Student: The target is a putative prophage primase from Enterobacterales, possibly one domain of it.

Target sequence: MLSVPFVDTEFFNGYEDGDAHARAIKRESKRYCGAVGRAWILWLSENQERAIETVICKEKAWLDSLPEEASAQVKRVAVRFALLDAAGELATHITGWSKEDCHTAIKQSFDDWLEDFGIGNREKYQVVTRARDFIQKYGLSRFQPYTYGKLNGNIDTANAMRINNLAGYLVHNRRSDGQVEYHIIPSVFEEEILQGLQKKSGFEALEEAGMLIKMEKDRFISKTISVNGTQGRFVVLIFKDED

Starting nanobody, numbered sequentially along the chain: QVQLQESGGGLVQAGGSLRLSCAASGSSLILYDVGWYRQAPGKEREFVAGITRSGSTNYADSVKGRFTISRDNAKNTVYLQMNSLKPEDTAVYYCAVGLLGDDTEELRRGGDFDYWGQGTQVTVSS

This is the structural model for those sequences.
């Protein structure tokens, strides 16, 4: 996604000296955002062929600078930064920045994004590993057995021993493949599996790993089983070994 | 921050014509690749036609010879001229824009688009 603040900053970056210039640029960017956009659109309409050629050239250069093993997502983001780089090069007469300074700033922004992208991938791996380890360690000791579809006594009262530190329900007979489901109490999931990582990222990682079962299309925490006559909301996982 | 507005849909008799427009605001389309997609009830969204930033075009086999995509960069608008309409052309039509490398095959594959319109209904009666 092209950032309007970056374009605004570029177009007003003719102020070169010190703190006061940075503050002035920020203030003026808020005031002139629409006017800068119209000026760029007008210039672009009058210079279409040059603009298209520059963007294509930048796209190739940015993609060629990536390692061969770069993912499709990294390549798509690089193409978007290449567009910003091309816009900076084409707008030097408006901004007063050299194309080299503009390229350097945009390259730094991409490198910062790429570093955060790598950190995010490590965190996703952590969540999946923790979920797998949690099930292996506690799947029998902290989960109350539950037989889905049993008319009376879905919970096995013959094993009415108290489960210390209940984490959820071990649900049998719900899946056609014969796998059991771990219906985890949401607070236990957040405290012991996420451990401070962002909830949405954690759920997405588990979904990508094939461990998360969603019973409602737009919700990660699903209405699943009835406990004491009330249908509860749980994080539903299945165990998947490492590939 | 591009916003896309489709227009020109409606009810038309088989054999008739419609012209869909996709007008952009918030940014120029000049540097974008643009596609038209459609979705009939109960079916998956499918590619209809695409035009790259340099003007190269691609069409789904089912619409070749009947539909023409064009762009008017001065009006910041992409058009889909639909002739010889058939009942099976009935669908909601969406425009989409993205940075697909000036590549008509990425448009056909339904590449990763940055922006989608809200859609316009086309209904072709027999």
């Amino acid at each position: 996604m092209l950032s309007v603040p970056f374009v605004d900053t570029e177009f007003f970056n003719g102020y070169e000296d010190g703190d006061a210039h940075a503050r002035a640029i920020k203030r003026e960017s808020k005031r002139y955002c629409g006017a800068v956009g119209r000026a760029w659109i007008l210039w672009l309409s009058e210079n279409q062929e040059r603009a298209i050629e520059t963007v294509i050239c930048k796209e190739k250069a940015w993609l060629d600078s990536l390692p061969e093993e770069a993912s499709a997502q990294v390549k798509r983001v690089a193409v978007r930064f290449a567009l910003l780089d091309a816009a900076g090069e084409l707008a030097t007469h408006i901004t007063g920045w050299s194309k080299e300074d503009c390229h350097t700033a945009i390259k730094q922004s991409f490198d910062d994004w790429l570093e955060d992208f790598g950190i995010g991938n490590r965190e996703k791996y952590q969540v999946v590993t923790r979920a797998r380890d949690f099930i292996q360690k506690y799947g029998l000791s902290r989960f109350q057995p539950y037989t889905y579809g049993k008319l009376n006594g879905n919970i096995d009262t013959a094993n009415a021993m108290r489960i210390n530190n209940l984490a959820g329900y071990l649900v049998h007979n719900r899946r056609s493949d014969g796998q059991v489901e771990y219906h985890i109490i949401p607070s236990v999931f957040e405290e012991e599996i996420l451990q401070g990582l962002q909830k949405k990222s954690g759920f997405e990682a588990l979904e990508e790993a094939g461990m998360l079962i969603k019973m409602e299309k737009d919700r990660f925490i699903s209405k699943t089983i009835s406990v004491n006559g009330t249908q509860g909301r749980f994080v539903v996982l299945i165990f998947k070994d490492e590939d | 921050q591009v916003q896309l507005q489709e227009s020109g849909g409606g009810l038309v008799q088989a054999g008739g014509s419609l012209r869909l427009s996709c007008a952009a605001s918030g940014s120029s389309l000049i540097l974008y690749d643009v596609g038209w997609y459609r979705q009939a009830p109960g079916k998956e969204r499918e590619f209809v036609a695409g035009i790259t930033r340099s003007g190269s075009t691609n069409y789904a086999d089912s619409v070749k010879g009947r539909f023409t995509i064009s762009r008017d960069n001065a009006k910041n608008t992409v058009y889909l001229q639909m002739n010889s309409l058939k009942p099976e052309d009935t669908a909601v039509y969406y425009c989409a824009v993205g940075l697909l490398g000036d590549d008509t095959e990425e448009l056909r594959r339904g590449g990763d688009f940055d922006y989608w319109g809200q859609g316009t209904q086309v209904t072709v009666s027999s």

Nothing here has been made or tested; all structures and binding effects are predictions.

What happens to binding in the S28I, T52Y mutant?

Tutor: It likely goes up, making this the working design. In CDR1, S28 only grazes target L44, whereas I28 packs against L44 and Q48, plausibly covering more greasy helix surface. Position 52 in CDR2 makes no steady contact either way. The pose also shifts: binder L31 trades target L44 for F6, and binder Y115 gains a hydrogen bond to target D8. Neither edit can take sole credit.

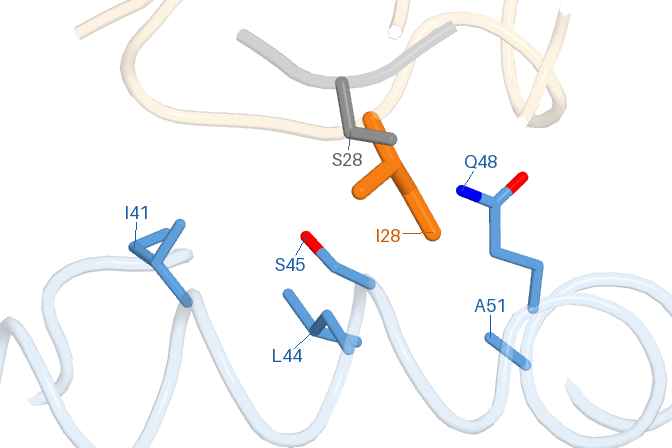
S28I near target L44 and Q48, with the old side chain gray, the new orange and target residues blue. Throughout, dashed lines are the polar contacts of just the one model drawn; only those that persist from model to model count as bonds in the text.

Student: If G101I and T104P were adopted, would they be worth keeping?

Tutor: No, predicted binding declines sharply, with no reliable pose. Neither CDR3 position had a steady target contact. Losing glycine or adding proline restricts a backbone, so the loop's shape may suffer.

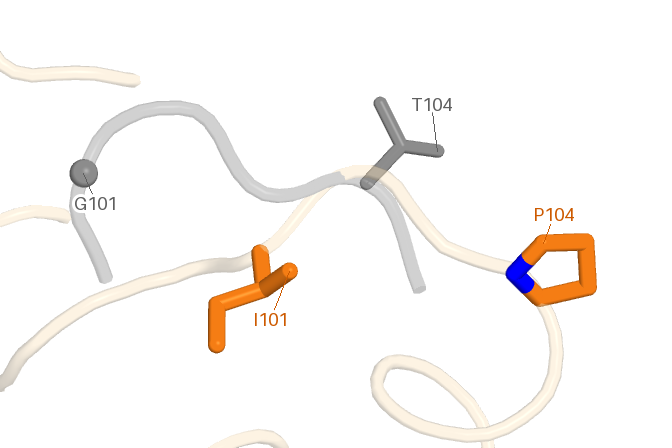
G101I and T104P overlaid on the earlier pose, with no target residue close enough to show.

Student: What's the verdict on D102G with G111R?

Tutor: Unfavourable, with weaker predicted binding and an uncertain pose. Neither CDR3 residue touches the target steadily in the working design, so contacts don't explain the loss.

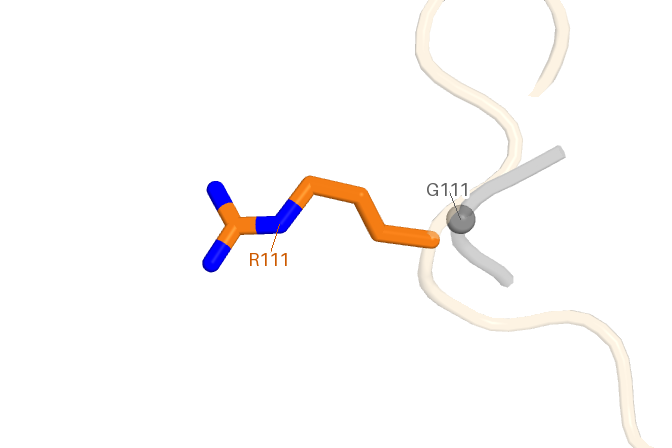
G111R, with no target residue near enough to draw.

Student: How does binding respond to G26L, I30F and Y115F?

Tutor: It likely goes down, and the pose becomes unclear. G26 only brushed the target, but I30 lay against target Q48 and I52, where a ring may fit poorly. Y115F removes the hydroxyl that can bond to target D8. Any of the three could be responsible.

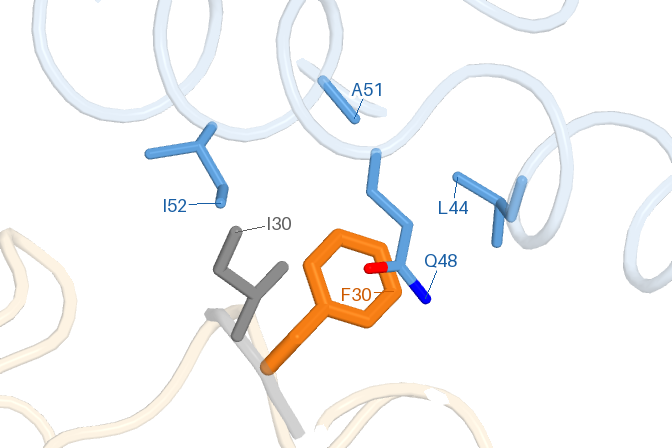
I30F beside target L44, Q48, A51 and I52.

Student: Would I30E, Y32F and D114S be worth keeping?

Tutor: No, modelled binding declines steeply, leaving no dependable pose. I30E puts a charge where the binder met target I52, and D114S removes the acid that paired with target R80. Both look costly, while Y32 only skimmed target L83.

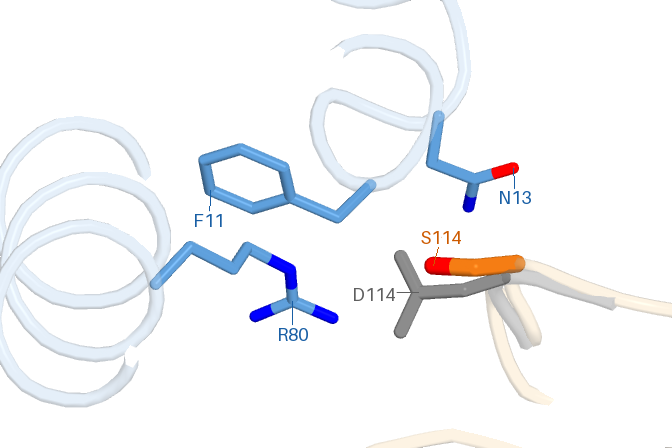
D114S overlaid on the earlier pose, near target F11, N13 and R80.

Student: Your verdict on L31Y, R53F and G111Y?

Tutor: Very unfavourable in the prediction, with no clear placement. L31 nestled among target F6, A51, I52 and V55, a hydrophobic patch that tyrosine may overfill. In CDR2, R53F gives up a salt bridge to target E59. G111 had no steady contact to lose.

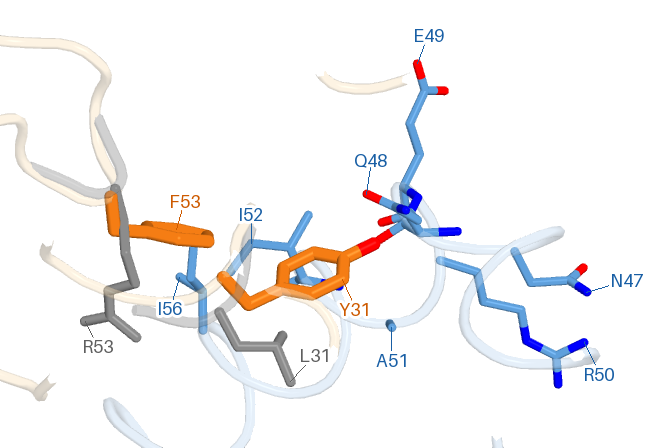
L31Y and R53F overlaid on the earlier pose, near target Q48, A51, I52 and I56.

Student: What happens with L31F, D114N and Y115W?

Tutor: Binding likely drops a long way, and no pose is convincing. L31F again brings a ring to that patch, D114N neutralizes the partner of target R80, and Y115W loses the hydroxyl facing target D8. Their separate costs are unknown.

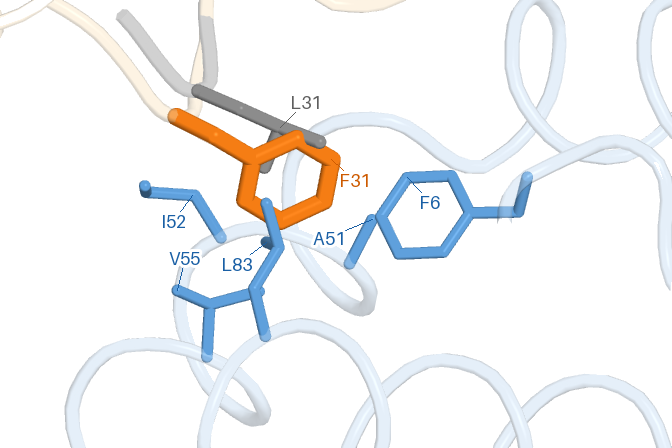
L31F overlaid on the earlier pose, among target F6, A51, I52, V55 and L83.

Student: If D112G were adopted, would it be worth keeping?

Tutor: Yes, predicted binding improves, and it joins the working design. In CDR3, D112 had a salt bridge to target R76 and a hydrogen bond to target Y15. Glycine gives up both, but its backbone bonds to target R80. Perhaps removing the side chain lets the loop settle more comfortably.

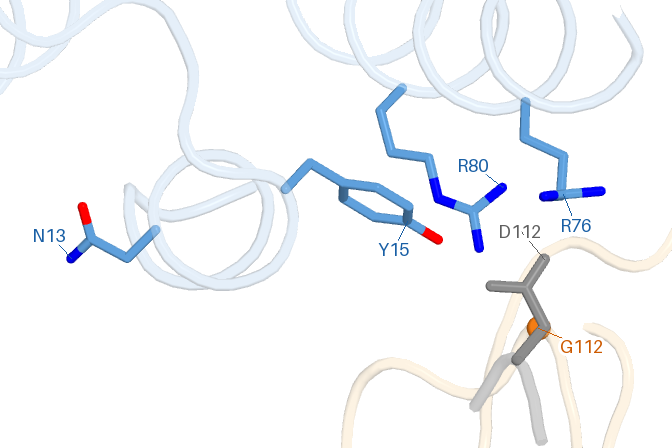
D112G near target Y15, R76 and R80.

Student: What's the verdict on G101I, G111R and F113L?

Tutor: Favourable: predicted binding improves, so all three enter the working design. None of the old residues made steady contact, and L113 still doesn't. I101 now packs against target A72, K75, R76 and V79, probably burying nonpolar surface. R111 rests on target R76 despite their like charges. G101I and G111R each appeared in a weaker mutant earlier, so their companions, or having G112, apparently matter.

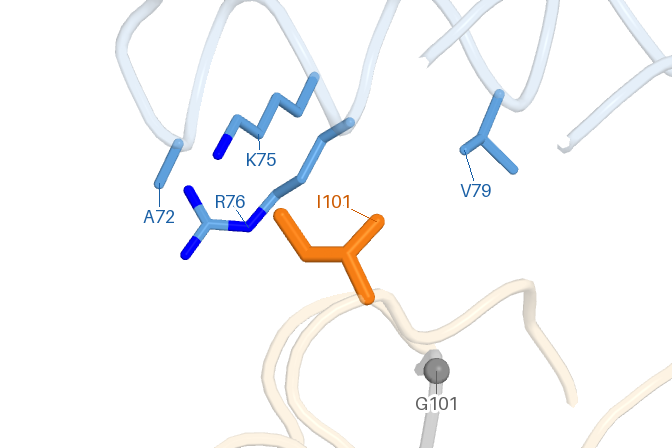
G101I against target A72, K75, R76 and V79.

Student: What do L99E and Y115F do to binding?

Tutor: It likely falls sharply, with no trustworthy pose. In CDR3, L99 sat against target V79, R80 and L83. Glutamate might seem to suit R80, but it would put a charge beside two hydrophobic residues. Y115F also drops the hydroxyl near target D8.

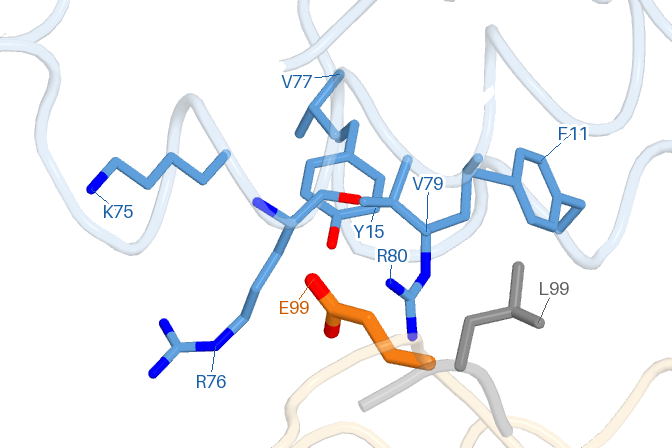
L99E overlaid on the earlier pose, near target R76, V79 and R80.

Student: Would I30L with R111K be worth adopting?

Tutor: No, computed binding declines. L30 still meets target Q48 and I52, and K111 still lies against target R76, like charge included. The partners are unchanged, so they don't explain it; finer shape may matter.

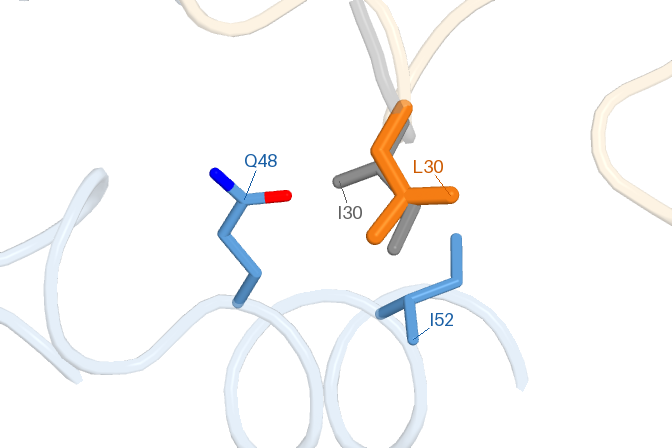
I30L beside target Q48 and I52.

Student: And the verdict on I30D, R53S and D114N?

Tutor: Strongly unfavourable, with much weaker predicted binding and a different pose. The packing at position 30 disappears, as do the salt bridges to target E59 and R80. S53 instead bonds to the backbone of target R174. Removing three anchors together seems to dislodge the binder.

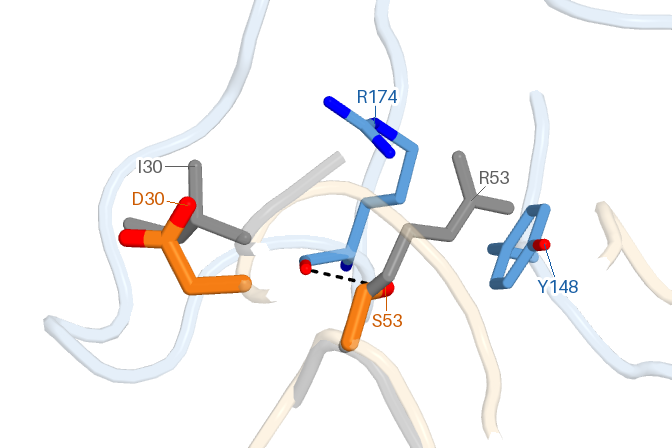
R53S and I30D near target Y148 and R174, with the old binder overlaid on the new pose.

Student: What happens to binding with R111D, G112D and Y115R?

Tutor: It likely goes down. D111 removes the like-charge pairing but makes no steady contact. D112 regains its salt bridge to target R76 and keeps the backbone bond to R80. However, R115 hardly reaches target D8, and the binder's Q1 loses hydrogen bonds to D8 and E10. Better charge matching on paper doesn't seem to offset those losses.

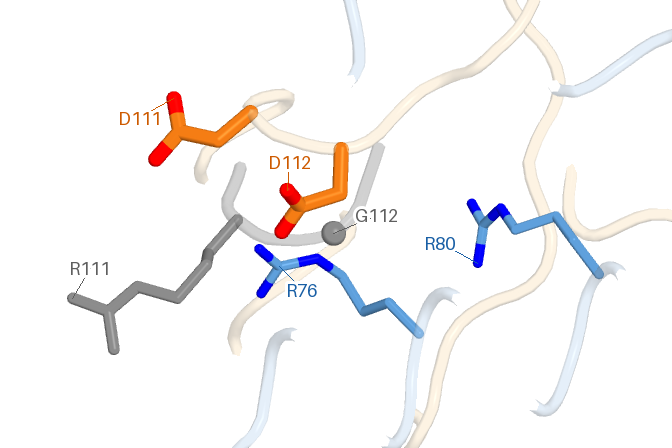
G112D and R111D near target R76 and R80.

Student: Would I28N be worth keeping?

Tutor: No, predicted binding declines sharply, and the pose is no longer reliable. I28 packed against target L44 and Q48. Asparagine is similar in size but polar, so this lone edit suggests the position needs hydrophobic contact.

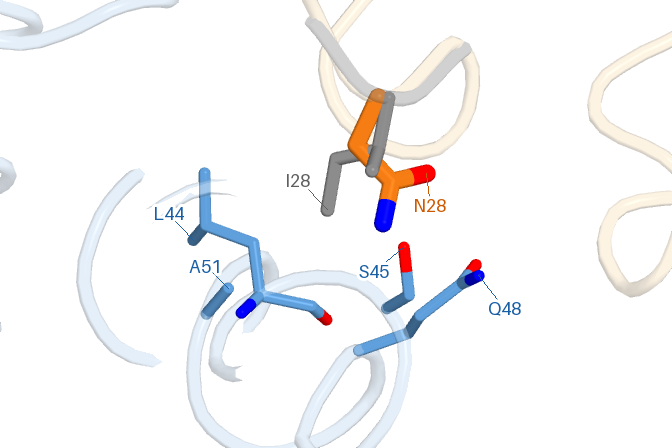
I28N overlaid on the earlier pose, near target L44 and Q48.

Student: What's the verdict on G26D, I30L and G112S?

Tutor: Unfavourable, with far weaker modelled binding and no settled pose. G26D adds a charge near nonpolar target P5, F6 and I41. I30L reshapes the contact with target Q48 and I52, and G112S may constrain the backbone that bonded to target R80. The blame can't be divided.

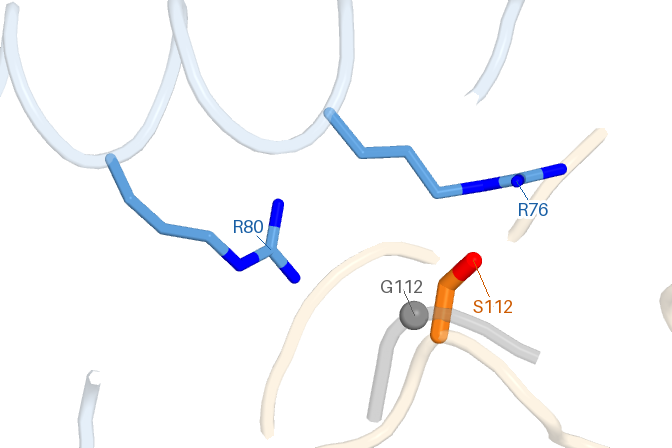
G112S overlaid on the earlier pose, near target R76 and R80.

Student: How does binding fare with S27L and E106D?

Tutor: It likely goes down a lot. S27 in CDR1 lay against target F6, while L27 merely brushes P5. In CDR3, D106 keeps E106's salt bridge to target R76. The pose shifts, with binder Y32 now packing against F6 but Q1 losing target D8 and E10. Leucine may be too bulky here, though the shorter acid could contribute.

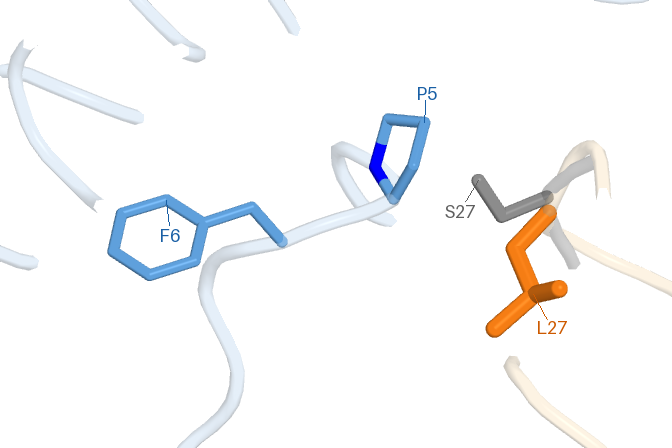
S27L beside target P5 and F6.

Student: If Y32Q, E106D and Y115R were adopted, would they be worth keeping?

Tutor: No, predicted binding declines heavily, without a credible pose. Y32 bonded to the backbone of target F6 and Y115 to D8, so both tyrosines holding that loop are replaced. E106D also shortens the partner of target R76.

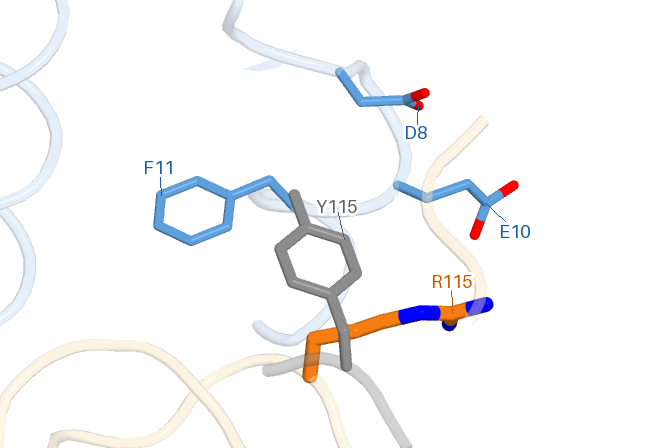
Y115R near target D8, E10 and F11.

Student: Which design comes out best overall?

Tutor: The one carrying S28I, T52Y, G101I, G111R, D112G and F113L. Its predicted binding is far better than the start's, with moderate confidence in the interface.

Final sequence: QVQLQESGGGLVQAGGSLRLSCAASGSILILYDVGWYRQAPGKEREFVAGIYRSGSTNYADSVKGRFTISRDNAKNTVYLQMNSLKPEDTAVYYCAVGLLIDDTEELRRGRGLDYWGQGTQVTVSS

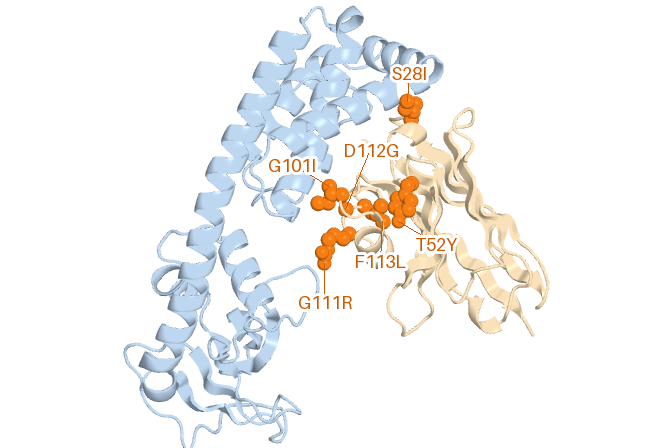
The final complex, target pale blue and binder pale orange, with side chains changed from the start as orange spheres.

Student: So what does this target want from a binder?

Tutor: The predictions favor aliphatic side chains on its helices: binder I28, I30 and L31 along target L44 to V55, and L99 and I101 along A72 to L83. Around them, they favor binder R53 paired with target E59, E106 with R76, and D114 with R80, which also bonds to the backbone of a flexible G112. The target's loop from P5 to D8 is held by binder Q1, V2, a small S27, Y32 and Y115.

They argue against polar or charged residues at binder positions 28, 30 and 99, rings at 30 and 31, neutralizing D114 and replacing Y115. Only D112G and I28N are isolated, so the other preferences are inferred from contacts and combined edits.